# Reading the interface of a minibinder against an Acinetobacter OmpH protein

The starting design is a 63-residue minibinder that lays two helices against a helical surface of its target, an OmpH family outer membrane protein from Acinetobacter. Every structure and outcome here is a computed prediction, and none is an experimental measurement.

Target sequence: MLAIGLSMTTAAFAEKYAVVDMQKAATDTNYMKAQKASLDAALKPQQQTHERLTKEITSLQNKAQAEGKNMKEADLRKLEQDYAAKMNAYNENAANMQKRVQTSLETINQTLGPKIEQVVENLRKQGGYSMVIDRKAVVSYDPSIDLTMQVTQQVNTVLK

Starting design: MNPDDPDDPITERFLISMLQSNIAQHEGLRKSPARDSPRVQRELARLAARIEKLKRLLRVFGS

Here is the predicted structure of the unmutated complex.
Amino acid sequence: MLAIGLSMTTAAFAEKYAVVDMQKAATDTNYMKAQKASLDAALKPQQQTHERLTKEITSLQNKAQAEGKNMKEADLRKLEQDYAAKMNAYNENAANMQKRVQTSLETINQTLGPKIEQVVENLRKQGGYSMVIDRKAVVSYDPSIDLTMQVTQQVNTVLK
Amino acid sequence: MNPDDPDDPITERFLISMLQSNIAQHEGLRKSPARDSPRVQRELARLAARIEKLKRLLRVFGS
Repeated sequence: MLAIGLSMTTAAFAEKYAVVDMQKAATDTNYMKAQKASLDAALKPQQQTHERLTKEITSLQNKAQAEGKNMKEADLRKLEQDYAAKMNAYNENAANMQKRVQTSLETINQTLGPKIEQVVENLRKQGGYSMVIDRKAVVSYDPSIDLTMQVTQQVNTVLK
Repeated sequence: MNPDDPDDPITERFLISMLQSNIAQHEGLRKSPARDSPRVQRELARLAARIEKLKRLLRVFGS
């Protein structure tokens, strides 16, 4: 005789759950990899400017400390003008970098977030799961219920 | 990390370097004899705000 019938009064024990590492699923997508590479390439000139200005500003500070009390007034004024110009360029570069990173994050969240949520919901329905739980909220689970790779793969088919 | 490697995380390293530079600037200005002036107080506030934004960005990009 079938054992299935005696389990109908224990349907709550038959709940089917899955786990997704949402951070890993997003990080492994082709979209995320492309966006990070694009951001790194876009930031390269600003990183080079930051490194150069940091060295130049440090050099001007060291010169002022070592020679400042022995400098002629005209030379000290030029040093101070050079320092101010370098600091203005430094601050402009820093603001531009922050804006670019912030804009990239906003674009990624607006594009990738909804697609991941849609894919997770579709896999939940297809697999007959009542709940999909983020890996960070789970202490232990059987790897057979881990959908992380499937989420990444399906996101890659609909978002390139 | 190798800067010629296409997988090198330039963004995270840049954020860390920028954060360190802004913390050093903020500390130097707090020790200035002129730190109570309105101009220096505005720059201190500007640096503090940038430091907090950089920390938030690093939490996203640094695991």

On the binder's first helix, I10 and T11 meet target D40, F14 lies among target L43, Q46, Q47, H50 and M97, and M18 reaches target Y90 and A94. On the second, R50, K53 and L54 gather around target Q98, while L57, V60 and F61 cover a hydrophobic patch formed by target L39, V101 and L105.

Each trial makes one substitution in the working design, meaning the best binder so far, and is compared with it.

## Trial 1

What does N22H do on the binder's first helix?

Result: The modelled interface deteriorates. Asparagine only grazes target Y90, whereas histidine rests against it, but binder R50 loses contact with target A94. The local gain may not repay that loss, and N22 stays.

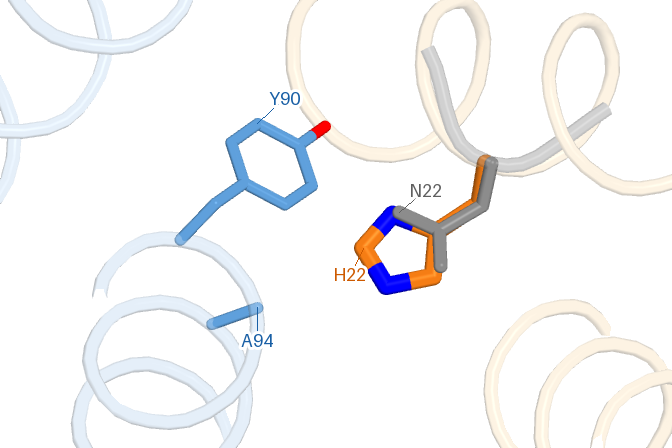
N22H near target Y90 and A94, with the old side chain gray, the new one orange and target residues blue. Throughout, dashed lines are the polar contacts of just the one model drawn; the text goes by what most predictions agree on, which may be fewer bonds.

## Trial 2

How does F61R fare at the end of the second helix?

Result: The modelled interface deteriorates sharply. Phenylalanine sits against target L39, V101 and L105, and with arginine the binder cannot be placed reliably. This hydrophobic patch probably offers nothing to compensate for burying a charge.

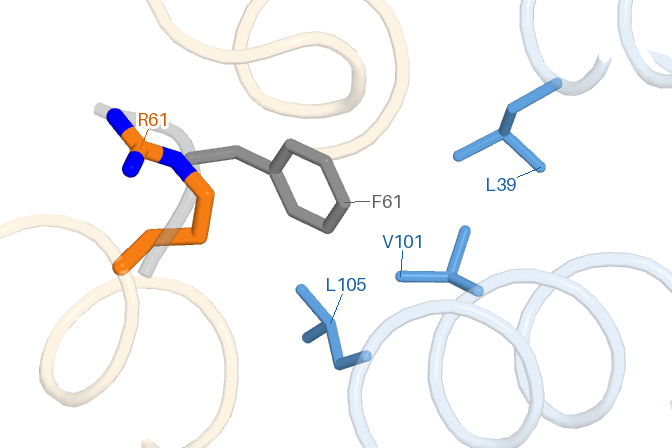
F61R with target L39, V101 and L105.

## Trial 3

What follows from V60K, one position earlier?

Result: The modelled interface is essentially unchanged, and V60 stays. Valine leans on target L105, while lysine only brushes target Q102 and L105. In this pose, the valine contact seems to contribute little.

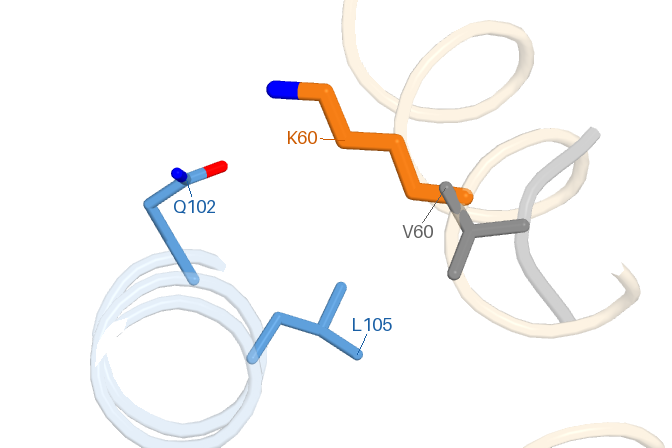
V60K beside target Q102 and L105.

## Trial 4

What happens with F14N in the first helix?

Result: The modelled interface deteriorates severely. The phenylalanine ring spans target L43, Q46, Q47, H50 and M97, and the asparagine variant has no dependable pose. A small polar amide probably cannot cover so broad a surface.

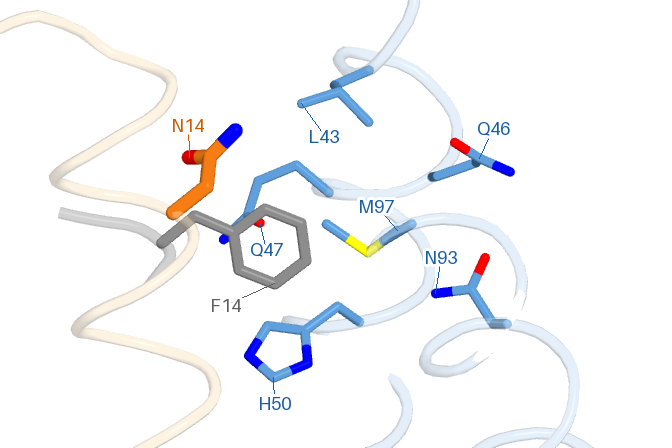
F14N among target L43, Q46, Q47, H50, N93 and M97.

## Trial 5

How does F14H fare at the same position?

Result: Again the modelled interface deteriorates greatly. Histidine offers a ring where phenylalanine meets target L43 and M97, yet the binder's placement becomes uncertain. Together, the two variants suggest that the site needs hydrophobic bulk, which a smaller, more polar ring does not supply.

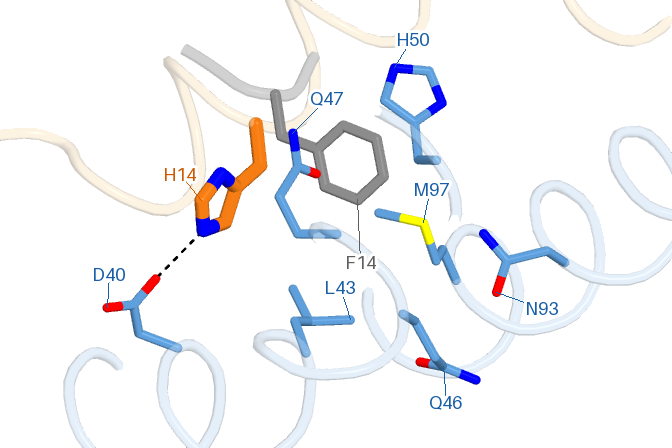
F14H with target D40, L43, Q46, Q47, H50, N93 and M97.

## Trial 6

What comes of M18G, which removes a side chain from the first helix?

Result: The modelled interface improves, and M18G enters the working design. Methionine contacts target H50, Y90, A94 and M97, whereas glycine makes no lasting contact, and the binder shifts. Binder I10 gains target L43 and K44, T11 gains target V101, and F14 leaves target Q46, Q47 and H50.

Glycine usually destabilizes a helix, so the benefit is probably indirect: removing methionine's bulk may let the binder settle into a better position.

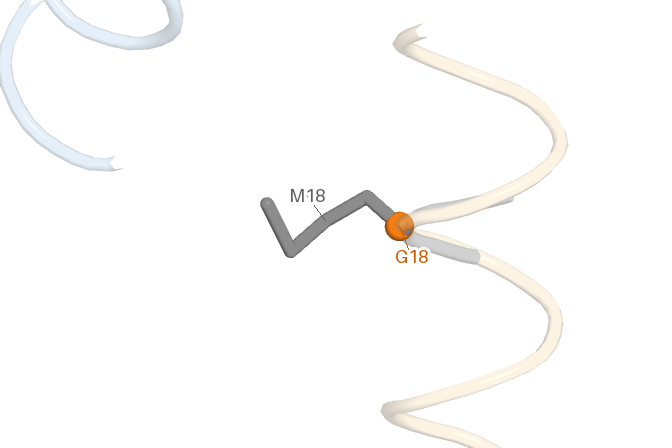
M18G, with the old binder laid onto the new pose and no target residue near enough to draw.

## Trial 7

What is the effect of R50N in the second helix?

Result: The modelled interface improves, so R50N is carried forward. In the shifted pose, arginine has no steady partner, while asparagine hydrogen-bonds to target Q98. Binder L54, L57 and F61 gain contacts with target Q98, Q102 and K36, respectively, although F14 loses target V101. The shorter amide appears to fit the gap better.

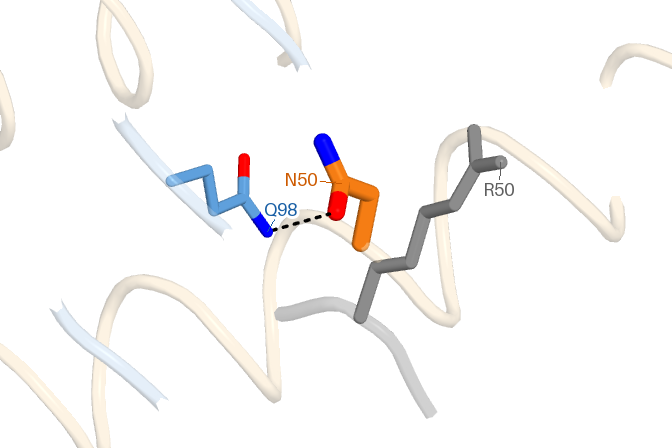
R50N next to target Q98.

## Trial 8

How does the design respond to R13L on the first helix?

Result: The modelled interface deteriorates drastically. In the working design, R13 forms a salt bridge with target E51, and with leucine no trustworthy pose emerges. A short, uncharged side chain cannot pair with glutamate, which likely explains the loss.

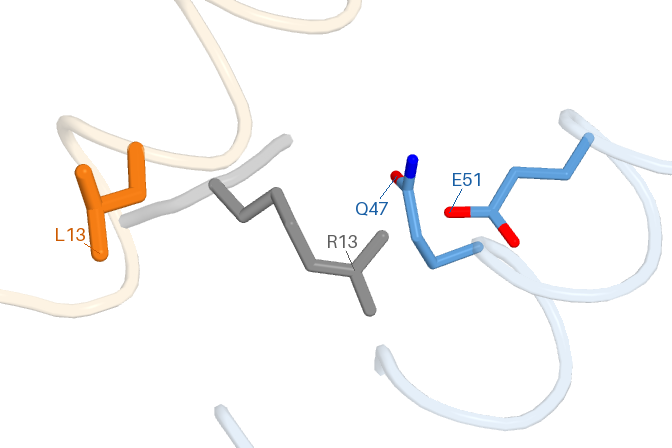
R13L with target Q47 and E51.

## Trial 9

What does L54H change along the second helix?

Result: With histidine, the modelled interface deteriorates. Leucine rests against target Q98, which histidine hardly reaches. Binder N50 also loses its hydrogen bond to Q98 and L57 leaves target Q102, though F14 regains target V101. The polar ring may unsettle this stretch of the interface.

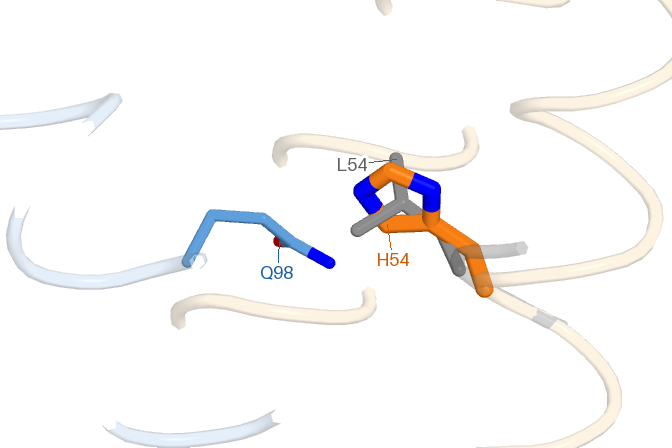
L54H beside target Q98.

## Trial 10

What does V60K do now that the working design carries M18G and R50N?

Result: This time the modelled interface deteriorates sharply. Valine now nestles against target M32 and L105 and makes a backbone hydrogen bond to target K36, whereas lysine only skims these residues. The substitution is neutral in trial 3, so the changed pose has probably given this position a larger role. Tolerance in one design need not carry over to the next.

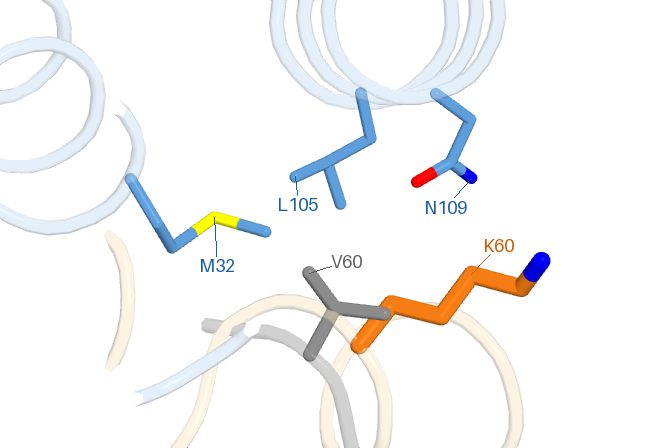
V60K with target M32, L105 and N109.

## Trial 11

What happens when L15A shortens a side chain on the first helix?

Result: The modelled interface deteriorates severely. Leucine contacts target V101, and the alanine variant cannot be positioned with confidence. That contact alone hardly explains so large an effect; leucine may also help hold the binder's helices together.

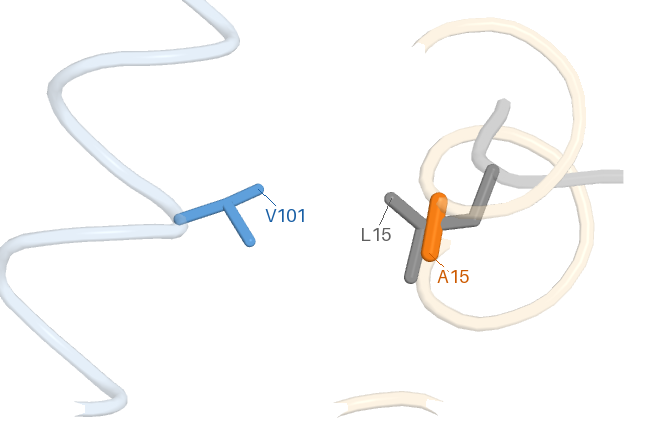
L15A near target V101.

## Trial 12

And when T11F enlarges one a turn earlier?

Result: The modelled interface deteriorates greatly. Threonine fits against target L39, L43 and V101 and hydrogen-bonds to target D40 through both backbone and side chain. With phenylalanine the pose is unresolved, probably because the ring crowds the site and lacks threonine's hydroxyl.

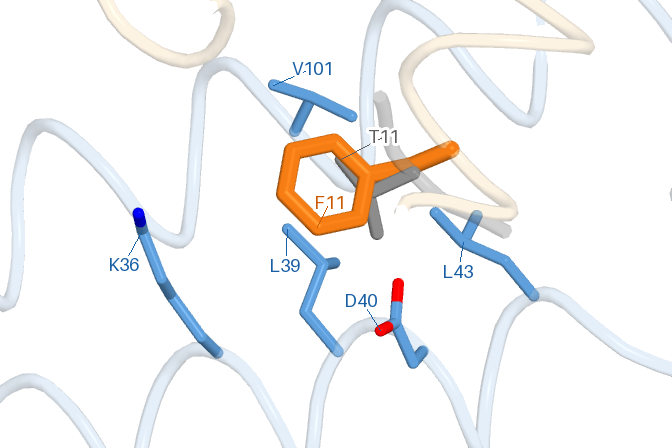
T11F among target K36, L39, D40, L43 and V101.

## Trial 13

How does F61I, an exchange of hydrophobic side chains, turn out?

Result: The modelled interface deteriorates. Phenylalanine now reaches target K36, L39, V101, S104, L105 and I108. Isoleucine keeps only K36 and L105, adding a backbone hydrogen bond to K36. Elsewhere contacts are traded: among other changes, binder V60 gains target N109 while L57 loses target V101. Hydrophobicity alone seems insufficient without the ring's reach.

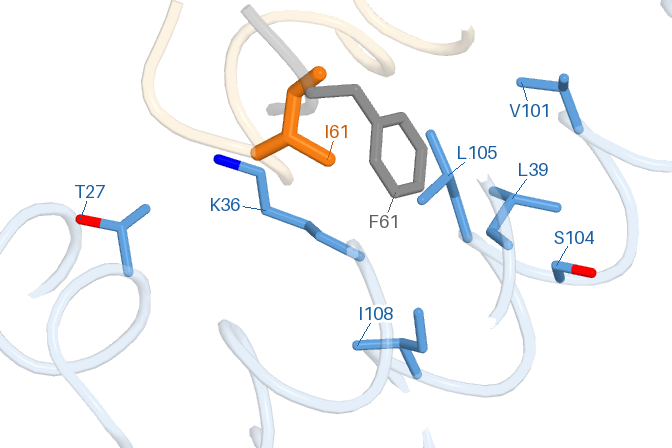
F61I with target T27, K36, L39, V101, S104, L105 and I108.

## Trial 14

What about L57F, a hydrophobic exchange one turn away?

Result: The modelled interface holds about level, and L57 stays. Phenylalanine keeps leucine's contacts with target V101, Q102 and L105 and adds Q98. However, binder L54 loses target Q98 and T11 loses target V101, so gains and losses may cancel.

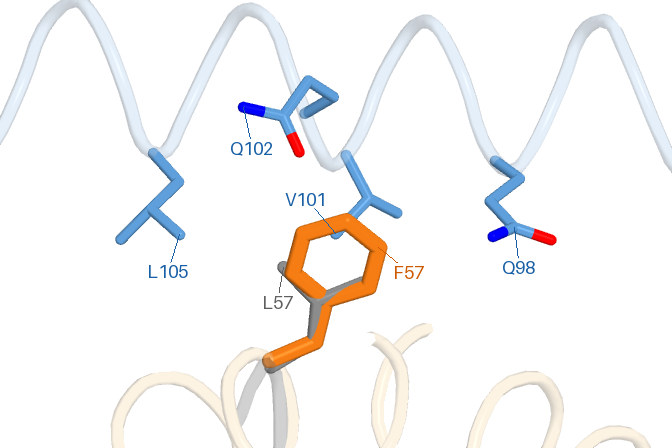
L57F alongside target Q98, V101, Q102 and L105.

## Trial 15

What does the charge reversal K53E do on the second helix?

Result: The modelled interface improves, and K53E joins the working design. Lysine makes only glancing contact with target Q98 and Q102, whereas glutamate hydrogen-bonds to Q102. A carboxylate is a good acceptor for glutamine's amide, and this bond apparently outweighs the contact that binder L54 loses with target Q98.

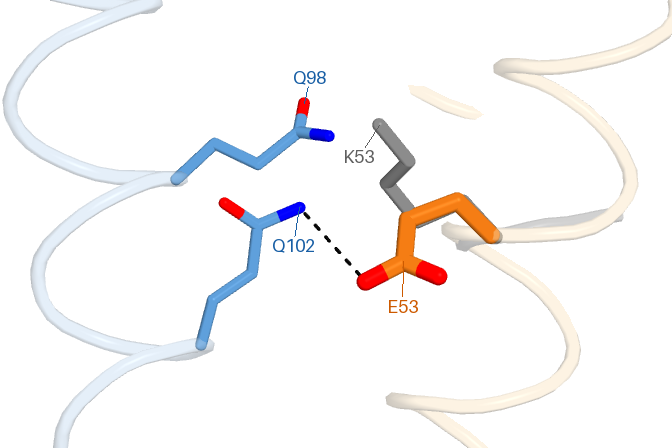
K53E with target Q98 and Q102.

## Trial 16

How does R13F fare on the first helix?

Result: The modelled interface deteriorates drastically. Phenylalanine cannot reproduce arginine's salt bridge with target E51, and no reliable placement is found. As with leucine, the likely cause is the missing charge, for which aromatic bulk is no substitute.

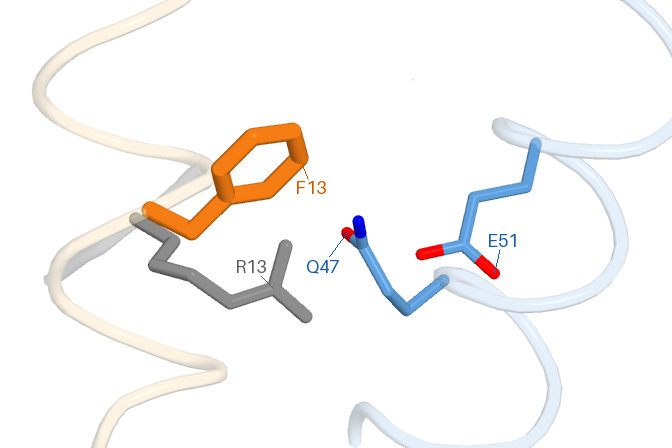
R13F near target Q47 and E51, with the variant laid onto the earlier design's pose.

## Trial 17

What is the effect of I10R near the start of the first helix?

Result: The modelled interface deteriorates steeply. Both side chains contact target D40, L43, K44 and Q47, and arginine even adds a hydrogen bond to the D40 backbone. The contacts do not explain the outcome, though a positive charge beside target K44 could be costly.

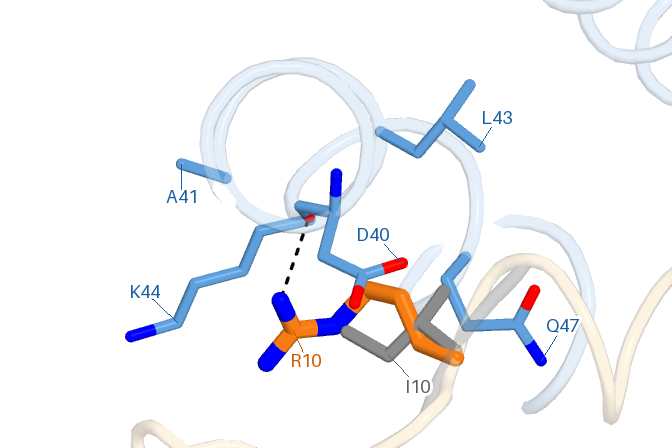
I10R with target D40, A41, L43, K44 and Q47.

## Which design comes out best?

The best design of the series carries M18G, R50N and K53E. Its interface is confidently predicted and far better than that modelled for the start.

Final design: MNPDDPDDPITERFLISGLQSNIAQHEGLRKSPARDSPRVQRELARLAANIEELKRLLRVFGS

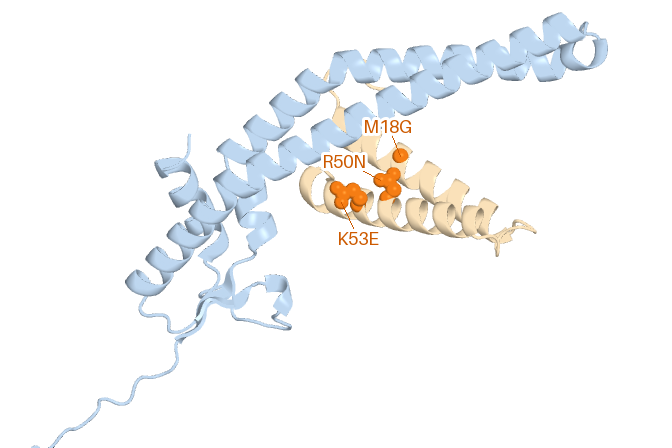
The whole final complex, with the target pale blue, the binder pale orange and side chains that differ from the start as orange spheres.

## What does this target want from a binder?

The predictions favor hydrophobic cover for the target surface around L39, L43, V101 and L105. On the binder's first helix, that means isoleucine at 10, leucine at 15 and a compact threonine at 11 that also hydrogen-bonds to target D40. Phenylalanine at 14 extends the cover to target A94, M97 and Q98. On the second helix, it means valine at 60 and phenylalanine at 61, with either leucine or phenylalanine at 57.

Around this core, the predictions favor matched polar partners: binder R13 with target E51, binder N50 with target Q98, and binder E53 with target Q102. They also prefer glycine to methionine at binder position 18, apparently for the pose it allows.

They disfavor positive charge at binder positions 10 and 61, and at 60 in the final pose. Also disfavored are smaller side chains at 14, 15 or 61, a bulky ring at 11, hydrophobic replacements for R13, and histidine at 22 or 54.